Biochemist: The target is a DNA-binding protein from Chitinophagaceae, possibly just one domain of it: MCKFITVALAAMITSFSVSAQTKITPDEAAKHIGDSVIVCGKIFGGRYFDKGENKITLLNMGAAYPQSPLTIVIEEAGRKNFTLKPEEFYTDKEVCISGVIKEFKGKPQIIVAKEADIVVKK

The starting binder is a nanobody, numbered sequentially rather than by an antibody scheme: EVKLVESGGGLVQPGGSLRLSCAASGSISGLMAVGWYRQTPGKQRDLVADIIGNFMESYGDSVKGRFTISRDNTKNTVYLQMNSLKPEDTAVYYCYGASWDSPDYWGQGTQVTVSS

In silico complex, binder last:
């Protein structure tokens, strides 16, 4: 039955997403909210905000702030897992980043907890 | 370039309220963070409140629960609502803005005096 076979193929495709990450560009991030992805593109700048009670590191991927289509978020706990200053080291580099795309106040983000999740392209 | 000008400072009694405004000459939508610091004579400037990346608010411990920061990008303005003011809130309040890849911008400051 064609209808039954199509449903089985669709189910197989959905189970496939558990084991593989979709490779995307930063401009595609908004289409992948909730997805585990590999996103490749240029980091245009970054900043470590360390003066308040809530400390955070932000990198802009794909374009400079505020036009950046994807924000890379390194929470203070995750920053301890970096041997370098991410906002200085990654600026102007082409990188690939593995993670889950989240949305906060309508903007796509990836939270990155470790240096290994950011790979600089050579 | 962004120029920041504070207003709304003044003398207020303990327990009172005051609203500070910070008008920007350029768009604040391009600023990575906006906020307020305060300084008393002989001391370093302390963070009062900021908004980072239009999503994360942060407050100094002594003002948490009493002060509220907000921004209005269409008016190029940052606000600080100050409630339940105490004499120890007496200070010069500075508006600041952080750009992505240039030095921070600072206003000239506005005096807040809380005294009976």
């Amino acid at each position: 039955m064609c209808k039954f076979i199509t449903v089985a193929l669709a189910a197989m495709i959905t189970s496939f997403s558990v084991s593989a990450q979709t490779k995307i560009t930063p401009d595609e991030a908004a289409k992948h909210i909730g997805d585990s992805v590999i996103v490749c593109g240029k980091i245009f700048g970054g900043r470590y905000f360390d003066k308040g009670e809530n400390k955070i590191t932000l990198l802009n991927m794909g374009a400079a702030y505020p036009q950046s289509p994807l924000t890379i978020v390194i929470e203070e706990a995750g920053r301890k897992n970096f041997t370098l200053k991410p906002e200085e080291f990654y600026t102007d580099k082409e990188v690939c980043i593995s993670g889950v795309i989240k949305e906060f106040k309508g903007k796509p983000q990836i939270i990155v907890a470790k240096e290994a999740d950011i790979v600089v392209k050579k | 370039e962004v120029k920041l000008v504070e207003s709304g400072g003044g003398l207020v009694q303990p327990g009172g309220s005051l609203r500070l405004s910070c008008a920007a000459s350029g768009s604040i939508s391009g600023l990575m963070a906006v906020g307020w610091y305060r300084q008393t004579p002989g001391k370093q400037r302390d963070l009062v409140a900021d908004i980072i990346g239009n999503f994360m608010e942060s407050y100094g411990d002594s003002v948490k629960g009493r002060f509220t920061i907000s921004r209005d990008n269409t008016k190029n303005t940052v606000y600080l609502q100050m409630n339940s003011l105490k004499p120890e809130d007496t200070a010069v309040y500075y508006c600041y803005g952080a750009s992505w890849d240039s030095p921070d911008y600072w206003g000239q400051g506005t005096q807040v005096t809380v005294s009976s």

Where does it sit?

Structural biologist: Across target strands bearing Arg47, Phe49, Ile56, Leu58 and Phe104, and loops bearing Glu53, Asn54 and Tyr65. Every structure and effect here comes from computed predictions, with nothing measured. Substitutions are always in the binder, and each mutant is compared with the template, the best design so far.

Biochemist: I can only afford mutants that improve binding. Does p.Phe55Tyr/p.Ser99Thr qualify?

Structural biologist: It doesn't; predicted binding falls. In CDR2, Phe55 lies against target Ile56, Leu58, Phe104 and Lys105, whereas tyrosine rests on target Lys107 instead. Its hydroxyl may suit that largely hydrophobic patch poorly. Thr99 in CDR3 keeps the backbone hydrogen bond to target Arg47, but neither substitution is tested alone.

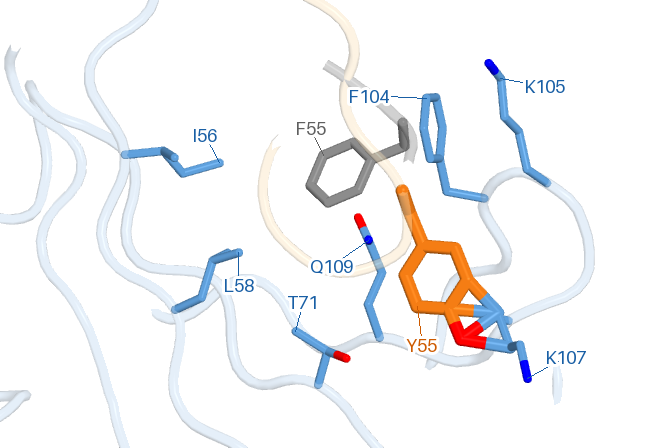
The p.Phe55Tyr substitution, old side chain gray and new orange, with target residues including Ile56, Leu58, Phe104 and Lys107 in blue. Dashes in these pictures mark polar contacts in a single prediction; the text counts only contacts that most of the models share.

Biochemist: Does p.Asp101Gly help, or is it a liability?

Structural biologist: Neither; it is predicted to be about neutral. This CDR3 position makes no lasting target contact with either residue, so the template stays.

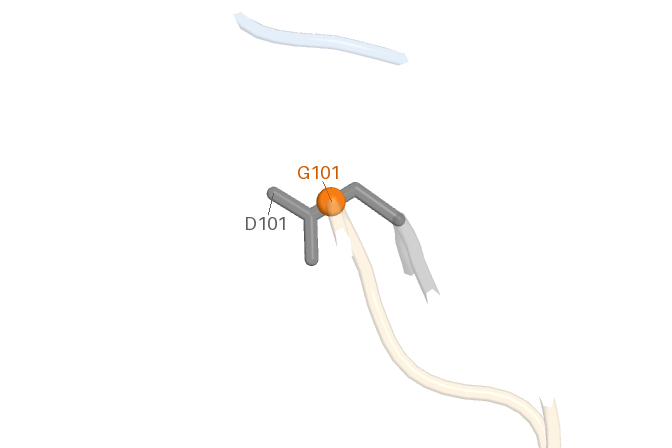
The p.Asp101Gly substitution, with no target residue near enough to draw.

Biochemist: If p.Ile52Thr/p.Asn54His were the only difference, would binding stay the same?

Structural biologist: No, it is expected to drop sharply. In CDR2, Ile52 sits against target Phe49 and Ile56, while the binder's Asn54 only grazes the target. The mutant cannot be placed reliably, so blaming the smaller, polar threonine is just an inference.

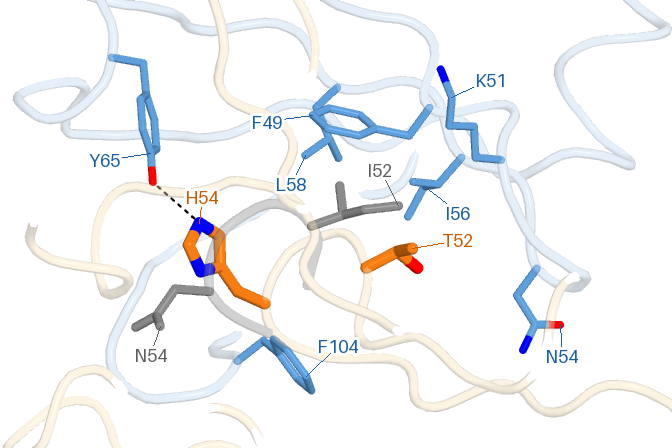
The p.Ile52Thr/p.Asn54His substitutions, with target Phe49, Ile56 and Tyr65.

Biochemist: Is p.Leu31Asn/p.Tyr59Asp worse than the template?

Structural biologist: Yes, far worse in the prediction, with no dependable placement. Leu31 in CDR1 merely brushes target Tyr65, and Tyr59 in CDR2 brushes target Glu53. Such light contacts don't explain the loss.

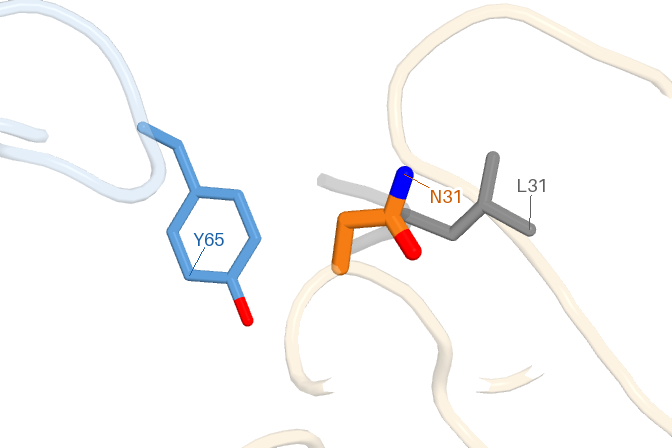
The p.Leu31Asn substitution beside target Tyr65.

Biochemist: Does p.Met56Asn earn a place in my budget?

Structural biologist: It doesn't; modelled binding goes down, and the pose is uncertain. Met56 in CDR2 leans on target Asn54 and Ile56. A shorter, polar amide probably covers the isoleucine less well.

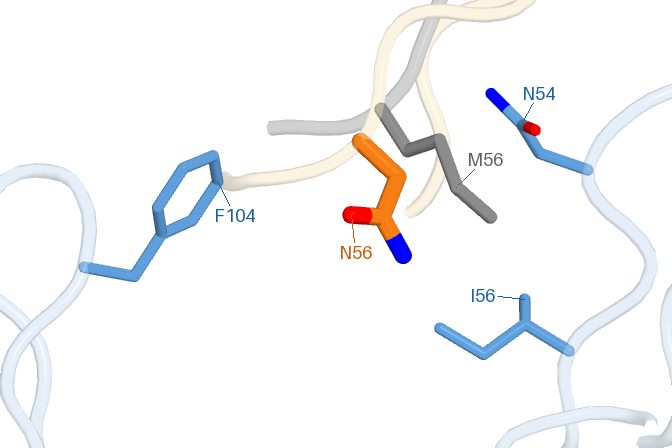
The p.Met56Asn substitution, with target Asn54 and Ile56.

Biochemist: Is p.Phe55Leu/p.Asp104Ile an improvement or a liability?

Structural biologist: A serious predicted liability, without a trustworthy pose. It removes both the aromatic ring at the target's hydrophobic patch and the charge that lets Asp104, in CDR3, form a salt bridge with target Arg47. Either could matter.

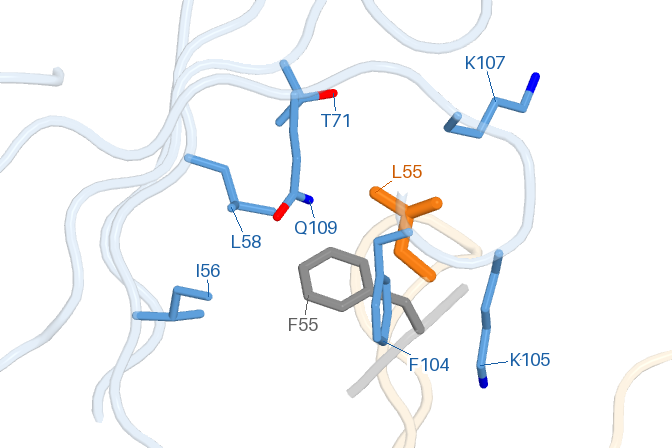
The p.Phe55Leu substitution, with target Ile56, Leu58 and Phe104.

Biochemist: With p.Trp100Gln alone, would binding be unchanged?

Structural biologist: No, it is predicted to rise greatly. Tryptophan at this CDR3 position just rests on target Gly45. Glutamine keeps that contact, adds target Ala64, and hydrogen-bonds to target Asn60 and the backbones of target Phe44 and Tyr65. Its flexible amide both donates and accepts hydrogen bonds, which apparently suits this polar spot. This becomes the template.

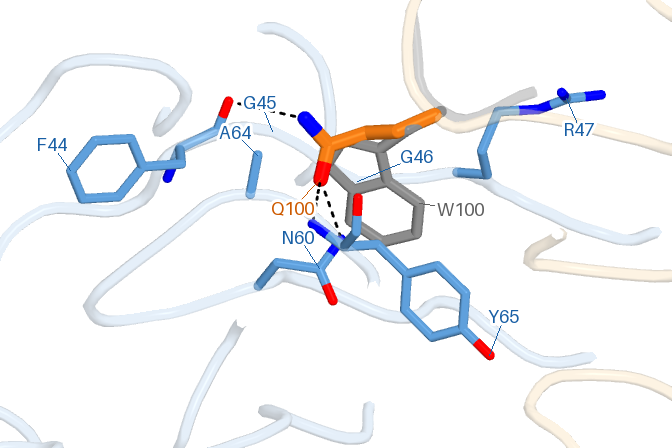
The p.Trp100Gln substitution, with target Phe44, Gly45, Asn60, Ala64 and Tyr65.

Biochemist: Does p.Leu31Phe/p.Met56Leu bind worse than that?

Structural biologist: No, it is computed to bind better, and both substitutions carry forward. Where Leu31 hardly reached target Tyr65, Phe31 hydrogen-bonds to it through its own backbone, perhaps reflecting a small shift of the loop. Leu56 keeps methionine's contacts with target Asn54 and Ile56 and stays hydrophobic. The credit can't be divided.

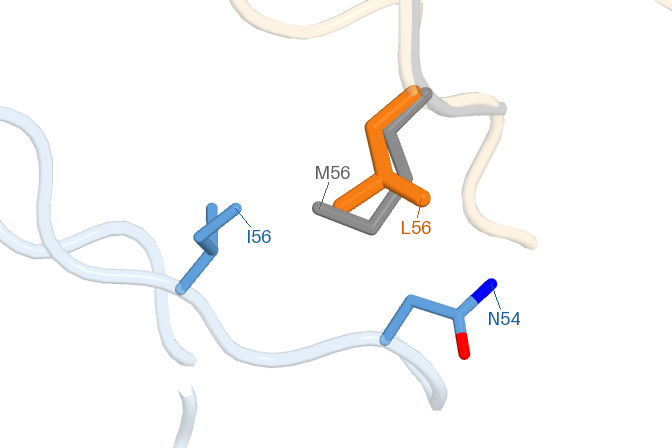
The p.Met56Leu substitution, with target Asn54 and Ile56.

Biochemist: Is p.Gln100Glu worth paying for?

Structural biologist: No; predicted binding declines. Glutamate still contacts target Gly45 and Asn60 but loses the hydrogen bonds to the backbones of target Phe44 and Tyr65. The shape is nearly identical, but a carboxylate cannot donate to backbone carbonyls, which is the likely problem.

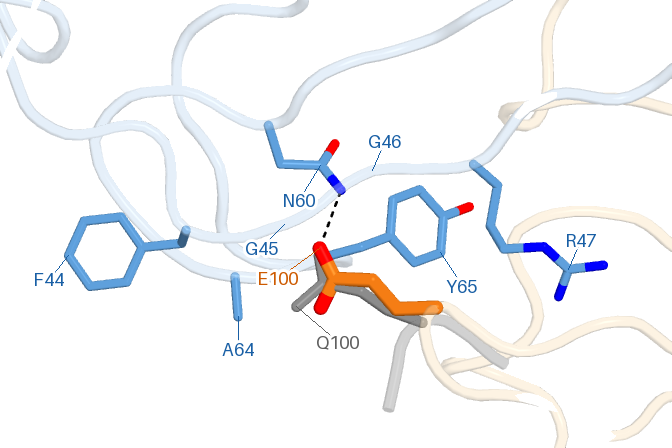
The p.Gln100Glu substitution, with target Phe44, Gly45, Asn60 and Tyr65.

Biochemist: Does p.Asp104Glu help or hurt?

Structural biologist: It hurts predicted binding. The longer acid pairs with target Lys51 instead of Arg47, and CDR2 loses hydrogen bonds to target Glu53 and Asn54. Reach seems to matter as well as charge.

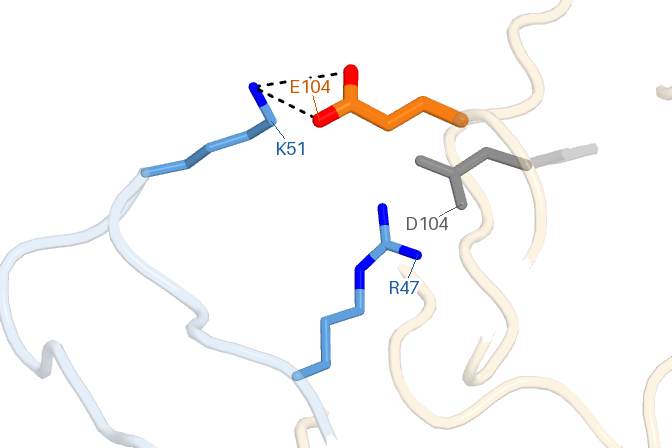
The p.Asp104Glu substitution, with target Arg47 and Lys51.

Biochemist: Would p.Ser29Gly/p.Phe31Tyr leave binding where it is?

Structural biologist: No, it is expected to decrease. In CDR1, position 29 still only skims target Tyr65 and Pro66, and Tyr31 keeps the backbone hydrogen bond to target Tyr65. Glycine might loosen the loop, but the contacts offer no explanation.

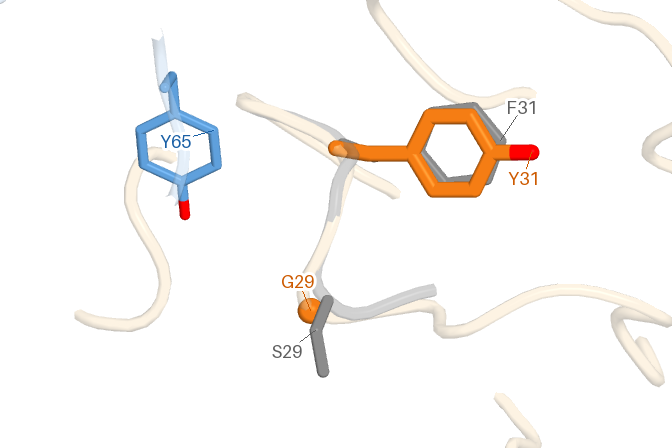
The p.Ser29Gly/p.Phe31Tyr substitutions beside target Tyr65.

Biochemist: Is p.Phe31Tyr/p.Ser58Phe weaker than the template?

Structural biologist: Yes, much weaker as modelled. Tyr31 again keeps its bond. Ser58, in CDR2, hydrogen-bonds to the backbones of target Glu53 and Asn54, whereas phenylalanine only lies against that asparagine. The binder's Phe55 also leaves target Ile56 and Leu58, suggesting that the added bulk displaces CDR2.

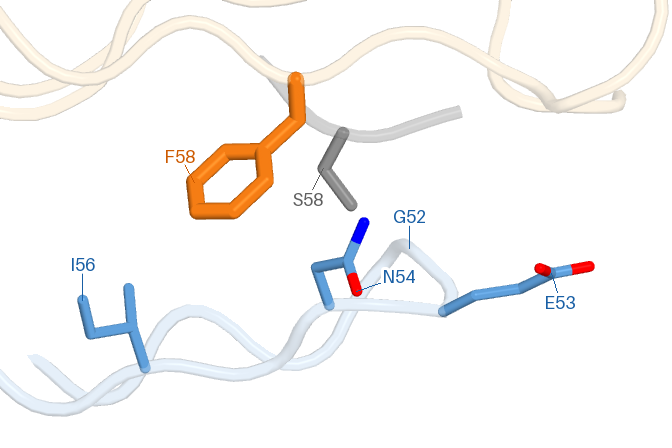
The p.Ser58Phe substitution, with target Gly52, Glu53 and Asn54.

Biochemist: Does p.Tyr59Leu/p.Gln100Arg make the cut?

Structural biologist: It doesn't; computed binding falls steeply. In this template, Tyr59 hydrogen-bonds through its backbone to target Glu53, and leucine loses that. Arg100 retains the bond to target Phe44's backbone but not those to target Tyr65 and Asn60. Arginine may be too long, and its side chain cannot accept hydrogen bonds, though either substitution could be responsible.

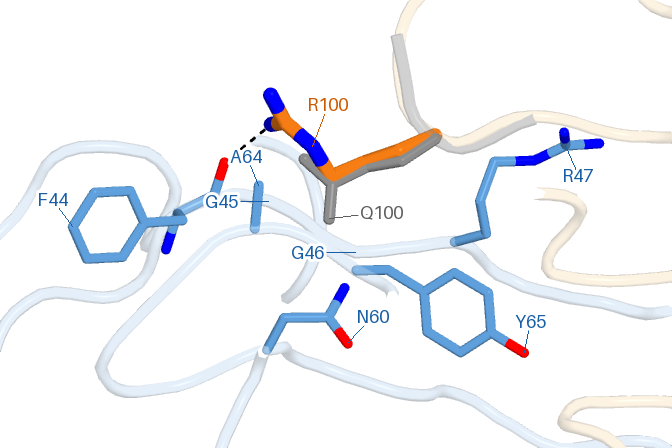
The p.Gln100Arg substitution, with target Phe44, Gly45, Asn60 and Tyr65.

Biochemist: Is p.Ser58Tyr an asset or a liability?

Structural biologist: A large liability in the prediction. Tyrosine hydrogen-bonds to target Glu53 but gives up serine's bonds to that loop's backbone. Binder Phe55 loses target Ile56, and binder Leu56 loses target Asn54. This substitution stands alone, strengthening the inference that a ring is too big here.

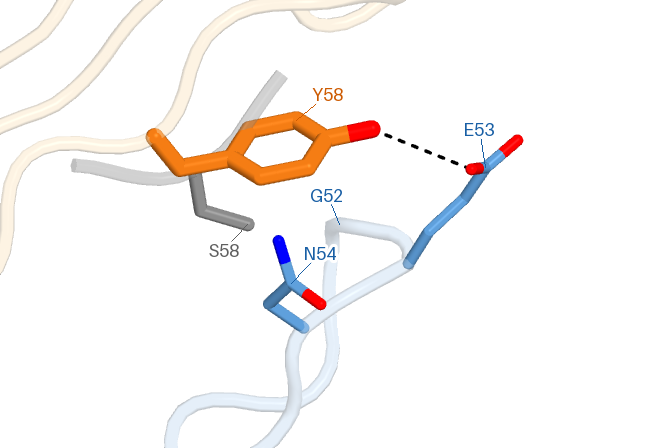
The p.Ser58Tyr substitution, with target Gly52, Glu53 and Asn54.

Biochemist: Would binding hold level with p.Asn54Arg/p.Ser58Tyr?

Structural biologist: No, it is predicted to fall far below the template's. The binder's Asn54 has a backbone hydrogen bond to target Lys105; arginine instead bonds to target Pro66's backbone and brings its positive charge near target Lys107. Binder Phe55 again slips off target Ile56. Tyr58 is already costly alone, so arginine's share is unclear.

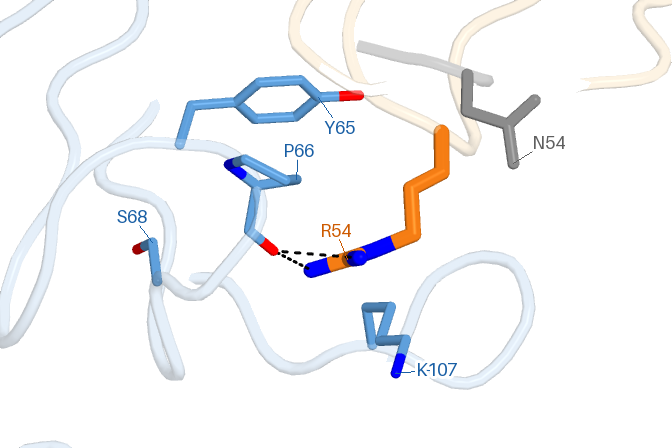
The p.Asn54Arg substitution, with target Tyr65, Pro66 and Lys107.

Biochemist: Does p.Phe55Ser/p.Asp104Gly fare worse than the template?

Structural biologist: Yes, predicted binding is far worse, and no reliable pose emerges. Serine is presumably too small and polar to cover target Ile56, Leu58 and Phe104, and glycine has no charge for target Arg47. Again, the two effects are inseparable.

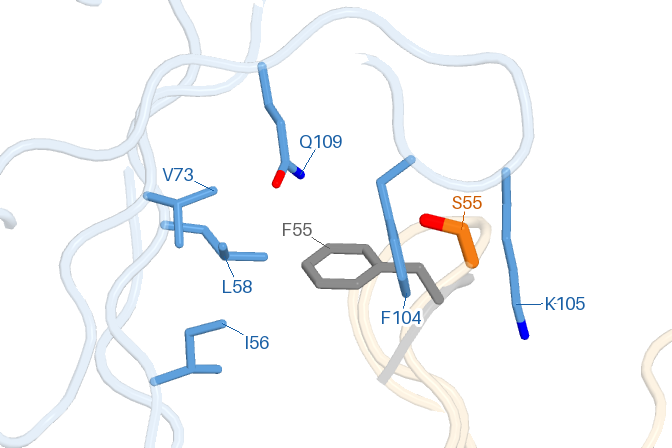
The p.Phe55Ser substitution, with target Ile56, Leu58 and Phe104.

Biochemist: Would p.Glu57Ile/p.Ser58Asn justify the expense?

Structural biologist: It would; predicted binding goes up, making this the template. In CDR2, Ile57 loses the backbone hydrogen bond that Glu57 made to target Asn54. Asn58 gives up serine's bond to target Glu53, but bonds to both the backbone and side chain of target Asn54 and nestles against target Gly52. A compact amide plausibly fits where rings don't, although Ile57 may contribute too.

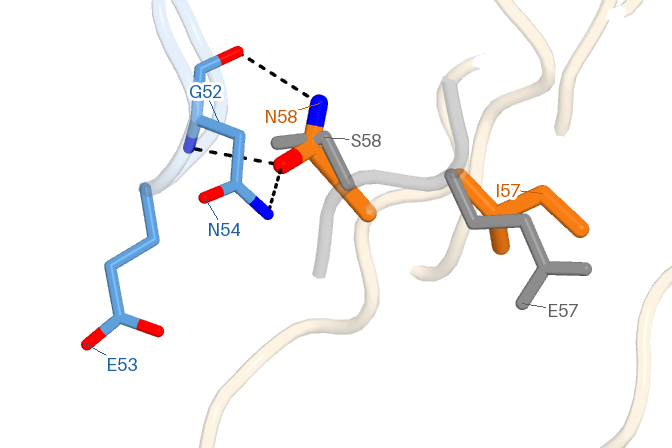
The p.Glu57Ile/p.Ser58Asn substitutions, with target Gly52, Glu53 and Asn54.

Biochemist: Does p.Ser29Val/p.Ile52Leu improve binding or harm it?

Structural biologist: It does substantial harm, as modelled. Val29 stays peripheral, like serine. Leu52 keeps target Phe49 but loses target Ile56, as does the binder's Phe55. Isoleucine's branching may help seat CDR2, but the pair doesn't prove it.

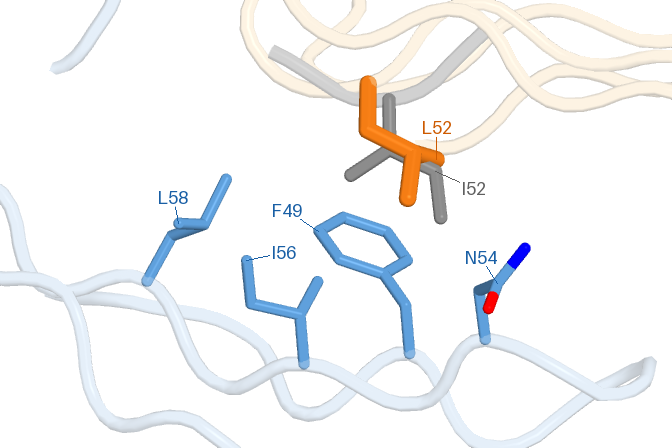
The p.Ile52Leu substitution, with target Phe49 and Ile56.

Biochemist: So which design comes out best?

Structural biologist: The one carrying p.Leu31Phe/p.Met56Leu/p.Glu57Ile/p.Ser58Asn/p.Trp100Gln, predicted to bind far better than the start, with a confidently modelled interface: EVKLVESGGGLVQPGGSLRLSCAASGSISGFMAVGWYRQTPGKQRDLVADIIGNFLINYGDSVKGRFTISRDNTKNTVYLQMNSLKPEDTAVYYCYGASQDSPDYWGQGTQVTVSS

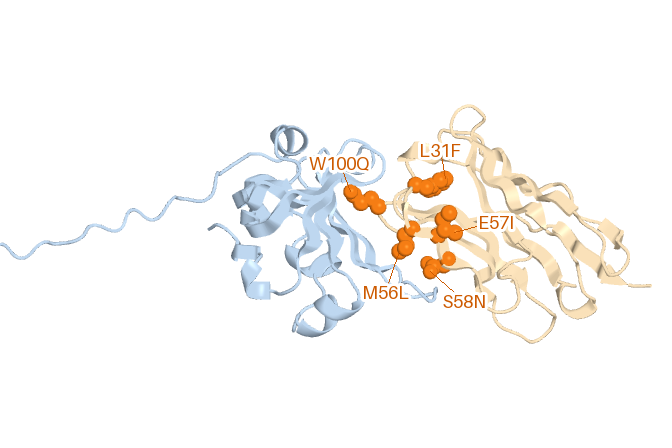
The whole final complex, target pale blue and binder pale orange, with side chains that differ from the start as orange spheres.

Biochemist: What does this target want from a binder?

Structural biologist: The predictions favor a hydrophobic center, with binder Met32, Ala33, Ile52, Phe55 and Leu56 covering target Phe49, Ile56, Leu58 and Phe104. Around it, they favor precisely sized polar groups. The clearest is binder Gln100, bonding to target Asn60 and the nearby backbone. Binder Asn58 engages target Asn54, and the short acid of binder Asp104 meets target Arg47. Backbone hydrogen bonds from binder Phe31 and Ser99 reach target Tyr65 and Arg47, respectively.

On the binder, the predictions argue against aromatic rings at 58, tryptophan or glutamate at 100, asparagine at 56 and a longer acid at 104. Every mutant replacing Ile52 or Phe55 also fares worse, though always alongside another substitution, so both are best kept.